# Reshaping a nanobody against a DUF2922 protein

The target, a DUF2922 domain-containing protein from Oceanirhabdus (possibly one domain of it): MKKLSMKFVTTNDDITTLTINEVREDITDEEVNSLMEGIITQNVFYSSGGSLVKKKSAKVIDVTEAEVAIA

The starting nanobody: QVQLQESGGGLVQPGGSLRLSCAASGFNSVFYDMSWVRQAPGEGREWVSRIRGYDGTTYYADSVKGRFTIARDNVKNTLYLLMDSLKSDDTAVYYCARGNVLLAPSRSKIYWGQGTQVTVSS

Predicted structure:
Amino acid sequence: MKKLSMKFVTTNDDITTLTINEVREDITDEEVNSLMEGIITQNVFYSSGGSLVKKKSAKVIDVTEAEVAIA
Amino acid sequence: QVQLQESGGGLVQPGGSLRLSCAASGFNSVFYDMSWVRQAPGEGREWVSRIRGYDGTTYYADSVKGRFTIARDNVKNTLYLLMDSLKSDDTAVYYCARGNVLLAPSRSKIYWGQGTQVTVSS
Repeated sequence: MKKLSMKFVTTNDDITTLTINEVREDITDEEVNSLMEGIITQNVFYSSGGSLVKKKSAKVIDVTEAEVAIA
Repeated sequence: QVQLQESGGGLVQPGGSLRLSCAASGFNSVFYDMSWVRQAPGEGREWVSRIRGYDGTTYYADSVKGRFTIARDNVKNTLYLLMDSLKSDDTAVYYCARGNVLLAPSRSKIYWGQGTQVTVSS
């Protein structure tokens, strides 16, 4: 399972993180960049530091789980 | 909980115009595709138009291209279909739908509204 973590700069020069918990395994850098631009230009998120104004960074986090047998 | 409620349907003469609305709640549309889909009497559902959430890219079926405009108000979380130059074969129930663009297949569920009737007759 993959998570997408995106960091943005706000109008108050703070950093805000948005996370998507289950993204497609084949998500591309182009899609992530377009999503982050859309989040900024559509002004759909507010934080205590103001509006999101610039992309800071993004990462895809690969999460693996193993079941533990319960007797 | 995702909710979609269509409105704005009605009876209109050929050549007329209507604006359909879809009030959406329970999600942020930047992460999803939104679509209009119609079903004429005795037929299957026909895709009409789609807008991609994060970049606003719009897509239209050939049958409506140049006559219909899909639009979105992100503040009101409302999807619109502006229908111009209506013809009798545009008569259908029009549904708003939310689709997946970014999520894993196990999370990909299409949510549908209840539909609004559009009738074009002279």

Numbering runs sequentially along each chain rather than following an antibody scheme. All structures here are models, and every effect on binding is a computed estimate that no experiment has checked.

The site combines a helical face, including target S34, L35, G38, I39 and Q42, with strand residue I20 and nearby loops. In the nanobody's CDR1, V30 rests against target G38, I39 and V44, while F31 covers target I20, L35, I39 and F45. CDR2 lies along the helix, and CDR3 forms backbone hydrogen bonds with target loop residues E22 and R24. Each variant is built on the current lead, initially the starting nanobody, and compared with it.

## CDR2 and its neighboring loops

The first swap, D55H, replaces a CDR2 aspartate that only grazes target Q42. The result is a predicted loss. The variant cannot be placed reliably on the target, and so faint an original contact does not explain why.

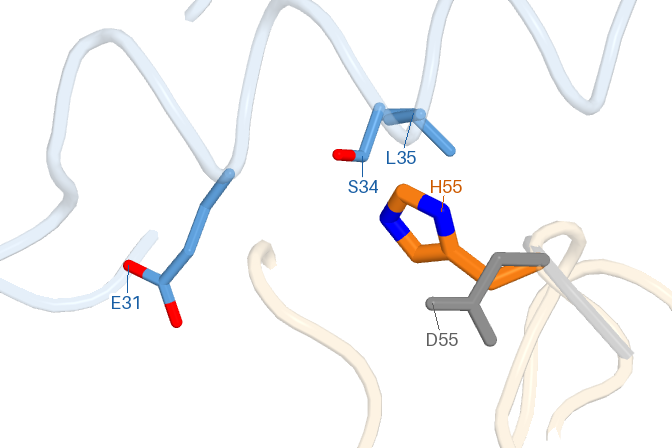
D55H overlaid on the earlier pose, with the old side chain in gray, the new one in orange, and target E31, S34 and L35 in blue. Each close-up shows one of several predicted models, with close polar atoms joined by dashes; some don't hold up in repeat predictions, and the text doesn't count them.

N28M/Y54T/L103I alters all three binding loops. N28 leans on target V44; Y54 lies against target S34 and L35 while its backbone bonds to Q42; and L103 skims target I20 and E22 through R24. This variant underperforms in silico and has no dependable pose. Threonine may cover too little of the helix, but the three effects cannot be separated.

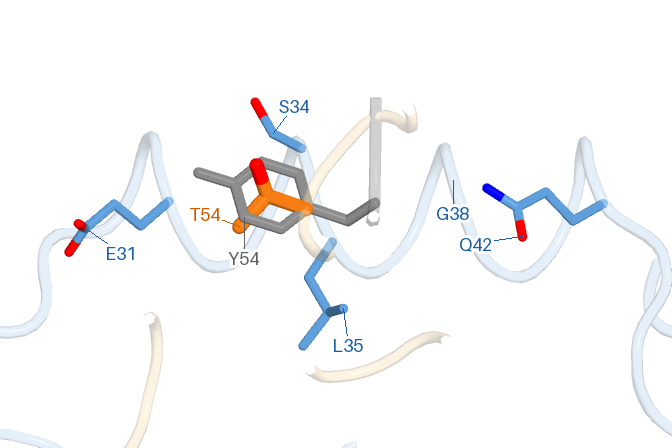
Y54T beside target E31, S34, L35, G38 and Q42.

S108A removes a hydroxyl from a CDR3 residue with no lasting target contact. The calculation disfavors it. No clear binding arrangement emerges, and the contacts offer no reason for the loss.

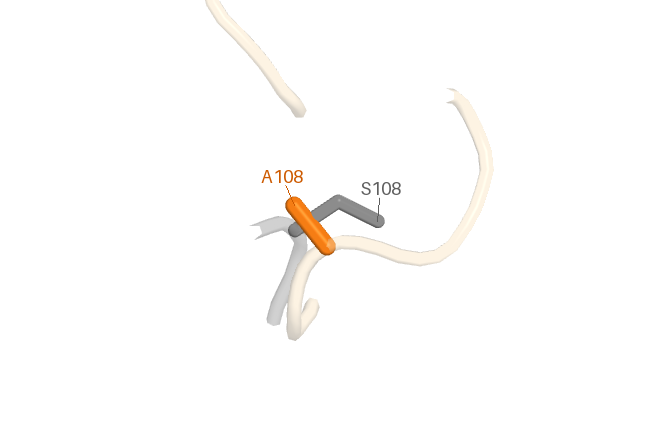
S108A overlaid on the earlier pose, with no target residue close enough to draw.

Y54W/L102K/L103T enlarges the ring facing target S34 and L35 and replaces two CDR3 leucines. L102 touches target L35 and pairs its backbone with R24, whereas L103 is only loosely engaged. Binding is predicted to suffer, and the pose is uncertain. A charged lysine beside the nonpolar target L35 is one plausible cost, though the other swaps may contribute.

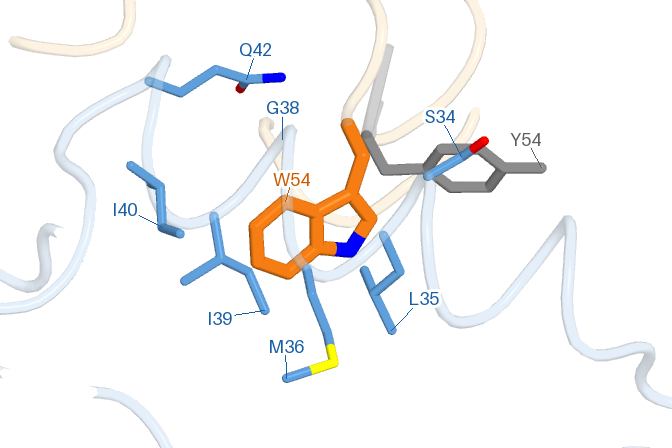
Y54W overlaid on the earlier pose, near target S34, L35, G38, I39 and Q42.

## Around the salt bridge to target E22

D33Y/G99T/R107K changes two nanobody residues without steady target contacts, along with R107, which rests against target E22 and forms a salt bridge with it. The combination brings a large predicted gain and becomes the current lead, so all three swaps carry forward.

K107 keeps both interactions with target E22, and neither Y33 nor T99 engages the target steadily. Nanobody L102 now reaches target I20, while N74 and A104 lose their packing against target Q42 and E22, respectively. The swaps may settle the loops into a better-fitting shape, but none can be credited alone.

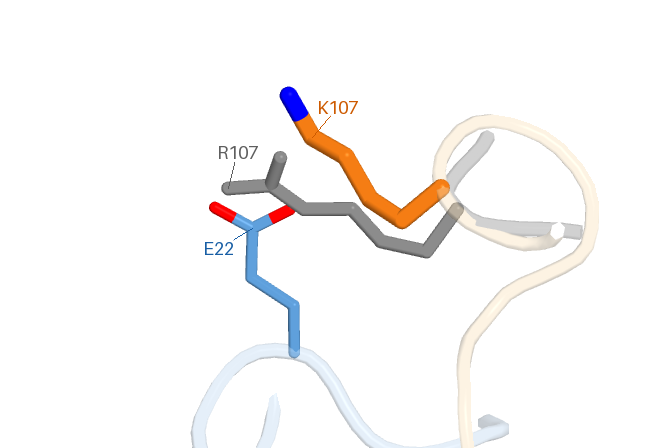
R107K next to target E22.

## The helix face and the adjoining loop

Y54M puts a flexible, sulfur-containing chain in place of the ring against target S34 and L35. The prediction is essentially unchanged, and the current lead keeps tyrosine. M54 covers the same pair and makes a backbone hydrogen bond to target Q42, suggesting that a ring is not essential. Elsewhere, target E30 gains a salt bridge with nanobody R52 but sits near the like-charged D55. Nanobody F31 and L102 also lose their packing on target I39 and I20, respectively, so gains and costs may cancel.

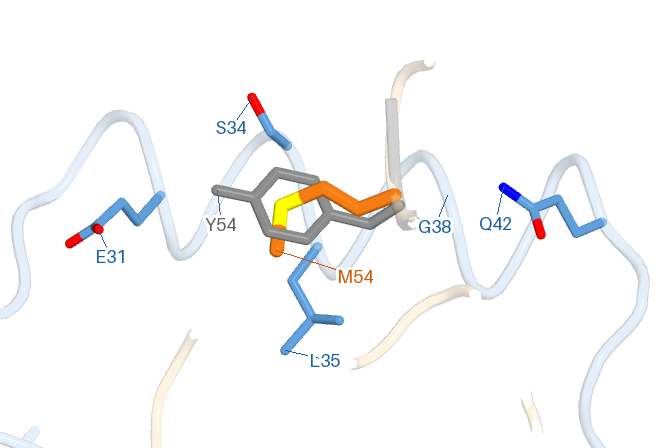
Y54M with target E31, S34, L35, G38 and Q42.

V30N/Y54N/A104S introduces three small polar side chains. In the current lead, V30 meets target G38, I39 and Q42, Y54 covers target S34 and L35, and A104 pairs its backbone with target E22. The variant is strongly disfavored by the calculation, with no trustworthy pose. Amides are costly to bury without hydrogen-bond partners, which may make them a poor match for this largely nonpolar face.

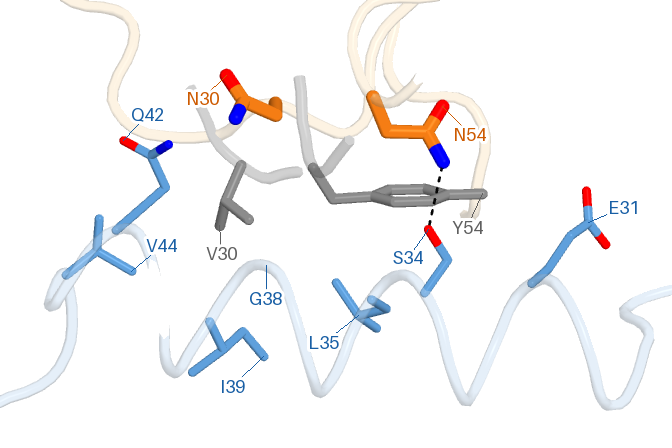
V30N and Y54N near target S34, L35, G38, I39, Q42 and V44.

L102M lengthens the CDR3 side chain that contacts target I20 and L35. It comes out about level in silico, so leucine stays. M102 retains those contacts and the backbone bond to target R24, and extends to I27 and E31. The wider reach may be offset by the cost of ordering a more flexible chain.

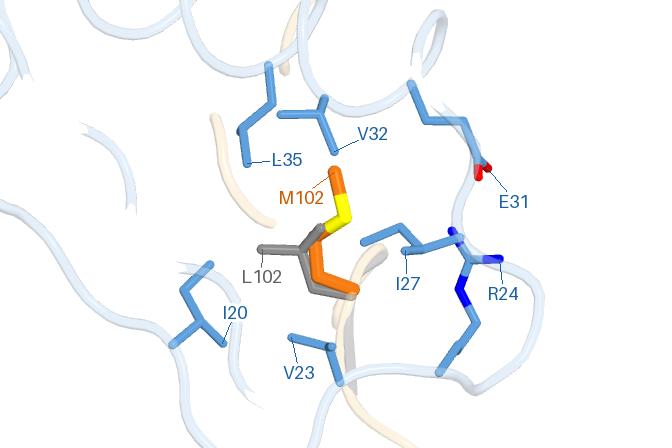
L102M among target I20, V23, R24, I27, E31 and L35.

Y54G removes the whole side chain lying on target S34 and L35. A large predicted loss follows, and the model finds no convincing placement. Because this swap stands alone, it shows that the position matters. Glycine probably uncovers the helix and may also loosen CDR2.

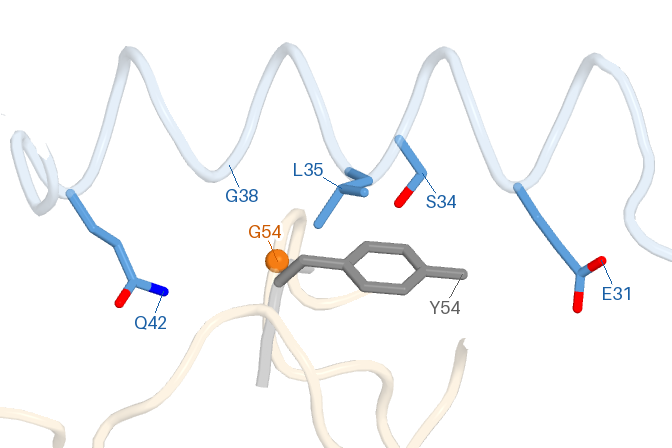
Y54G facing target E31, S34, L35, G38 and Q42.

L103N places an amide where leucine brushes the target stretch from I20 to R24. The variant underperforms the current lead in silico. N103 makes a hydrogen bond to the backbone of target N21, but neighboring L102 loses its hold on target I20. The new polar bond apparently fails to repay the lost nonpolar contact.

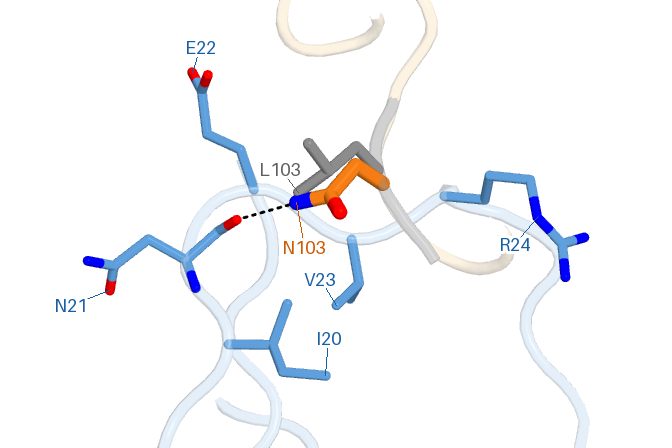
L103N alongside target I20, N21, E22, V23 and R24.

Y54N, now on its own, exchanges the ring over target S34 and L35 for a short amide. Predicted binding falls sharply, and no reliable pose remains. This swap could by itself account for the result of V30N/Y54N/A104S. Taken with methionine and glycine, it suggests that the helix needs a sizable nonpolar surface here.

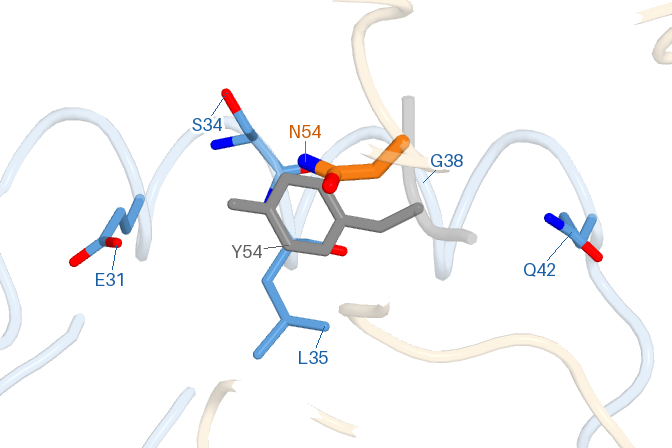
Y54N beside target E31, S34, L35, G38 and Q42.

S29N/Y54P/L103F replaces the same helix-facing tyrosine and two peripheral residues: S29, which grazes target Q42, and L103, which skims target I20 through R24. The calculation heavily disfavors the set and leaves its placement unresolved. Proline offers less reach and restricts the CDR2 backbone, making it a likely contributor, although its effect is not isolated.

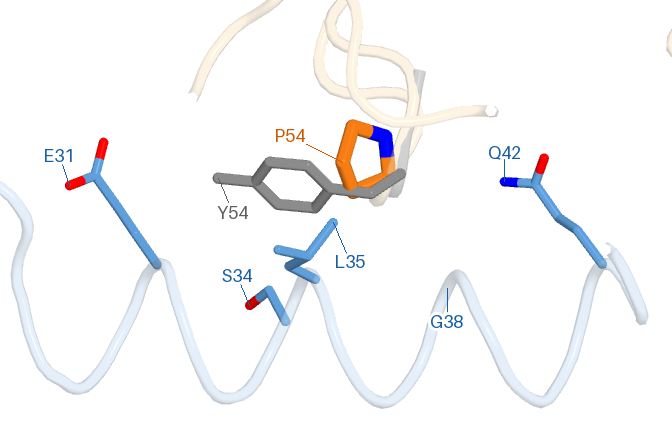
Y54P overlaid on the earlier pose, with target E31, S34, L35, G38 and Q42.

## CDR1 and CDR3 across the site

V30I/Y54F/K107R makes three conservative swaps. V30 contacts target G38, I39 and Q42, Y54 covers target S34 and L35, and K107 pairs with target E22. Together the swaps produce a large predicted loss.

All those contacts survive, while I30 adds target V44 and R107 bonds to the backbone of target N21. Nanobody F31 and L102 lose target I39 and I20, and R52 and D55 approach target E30. Those same shifts accompany the neutral Y54M, however, so the contacts do not explain the size of the loss.

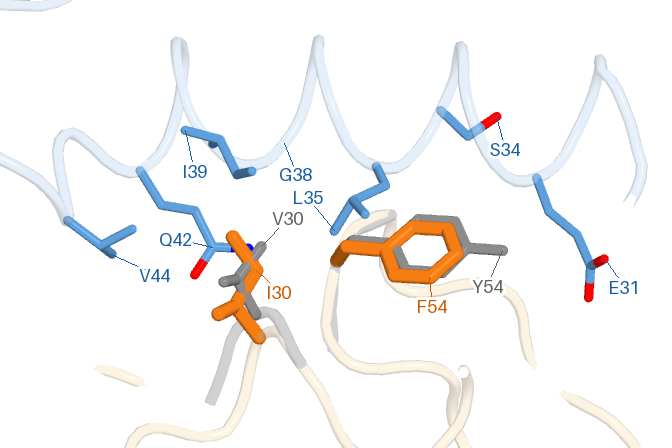
V30I and Y54F with target S34, L35, G38, I39, Q42 and V44.

V30L/A104P/K107A enlarges the valine on target G38, I39 and Q42 and alters both partners of target E22: the backbone-bonded A104 and the salt-bridging K107. The variant is disfavored by the calculation.

L30 trades target G38 for V44, P104 leans on target R24, L103 settles against target E22, and F31 loses target I39. Proline has no backbone NH and alanine has no charge, and both polar links to target E22 disappear. That is a plausible cause, though not a proven one.

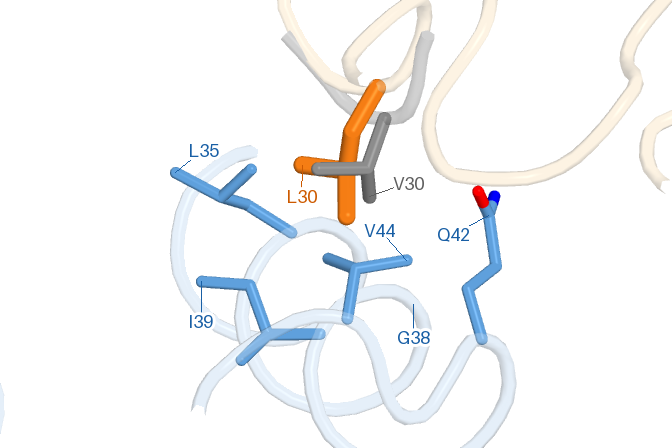
V30L near target L35, G38, I39, Q42 and V44.

## The backbones of CDR2 and CDR3

G53R adds a long, charged side chain to a CDR2 glycine whose backbone bonds to target Q42. It underperforms by a wide margin in silico, with no credible pose. The loop may lack room for arginine, or may need a backbone shape that glycine adopts most easily.

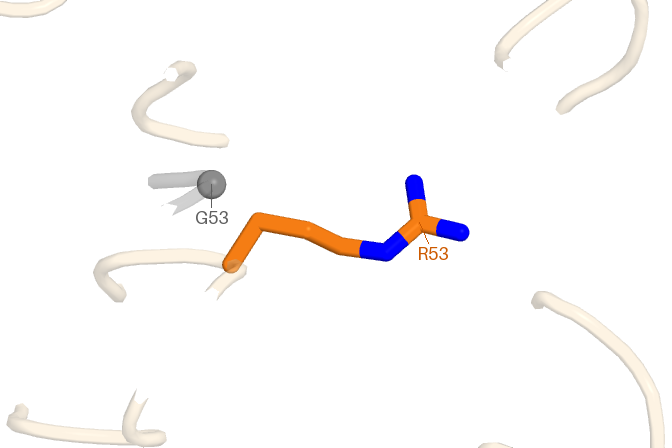
G53R, with no target residue close enough to draw.

K109P replaces a CDR3 lysine that makes no persistent contact with the target. The swap yields a predicted gain and joins the current lead. P109 has no steady contact either, yet nanobody S29 now hydrogen-bonds to target Q42, L102 reaches target V23, and L103 rests on target E22. K107 loses its packing against that glutamate but keeps the salt bridge. Proline may act indirectly, stiffening CDR3 in a useful shape.

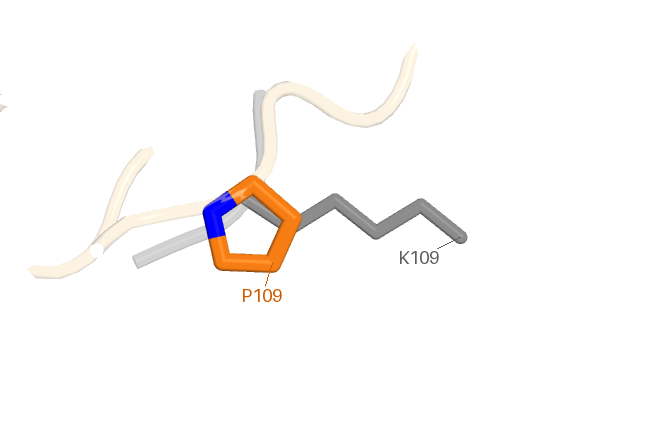
K109P, with no target residue near enough to appear.

## The whole interface

The best design overall is D33Y/G99T/R107K/K109P. It far outperforms the starting nanobody in silico, and its interface is modeled with moderate confidence.

Its sequence: QVQLQESGGGLVQPGGSLRLSCAASGFNSVFYYMSWVRQAPGEGREWVSRIRGYDGTTYYADSVKGRFTIARDNVKNTLYLLMDSLKSDDTAVYYCARTNVLLAPSKSPIYWGQGTQVTVSS

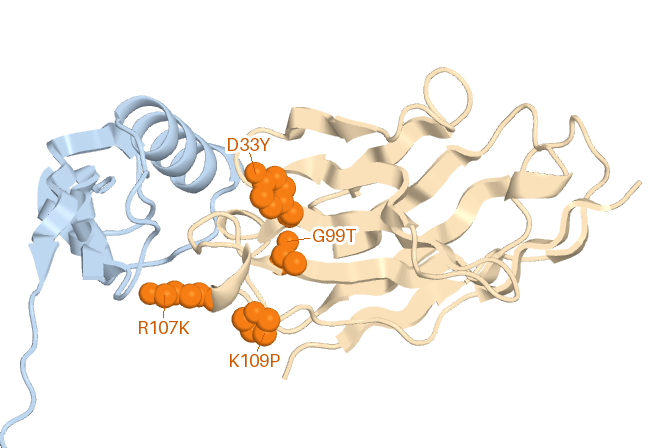
The final complex, with the target in pale blue, the nanobody in pale orange, and side chains that differ from the start as orange spheres.

The predictions favor nonpolar cover for the target's I20, L35, I39, V44 and F45, supplied by nanobody V30, F31 and L102, with methionine doing about as well at 102. Over target S34 and L35, they favor tyrosine or methionine at nanobody position 54.

Polar anchors surround this core. Nanobody S29, N74 and the backbone of G53 bond to target Q42, the backbones of V101 and L102 hold target R24, and a positive side chain at 107, lysine in the best design, pairs with target E22. Away from direct contact, the calculation favors nanobody P109, and Y33 and T99 as a set with K107.

On the nanobody, the predictions argue against glycine or asparagine at 54, arginine at 53, histidine at 55, asparagine at 103 and alanine at 108. More tentatively, they discourage a charge at 102 and giving up the polar links to target E22. Extra contacts alone do not ensure a predicted gain: the favored variants keep the nonpolar core and appear to adjust the loops that present it.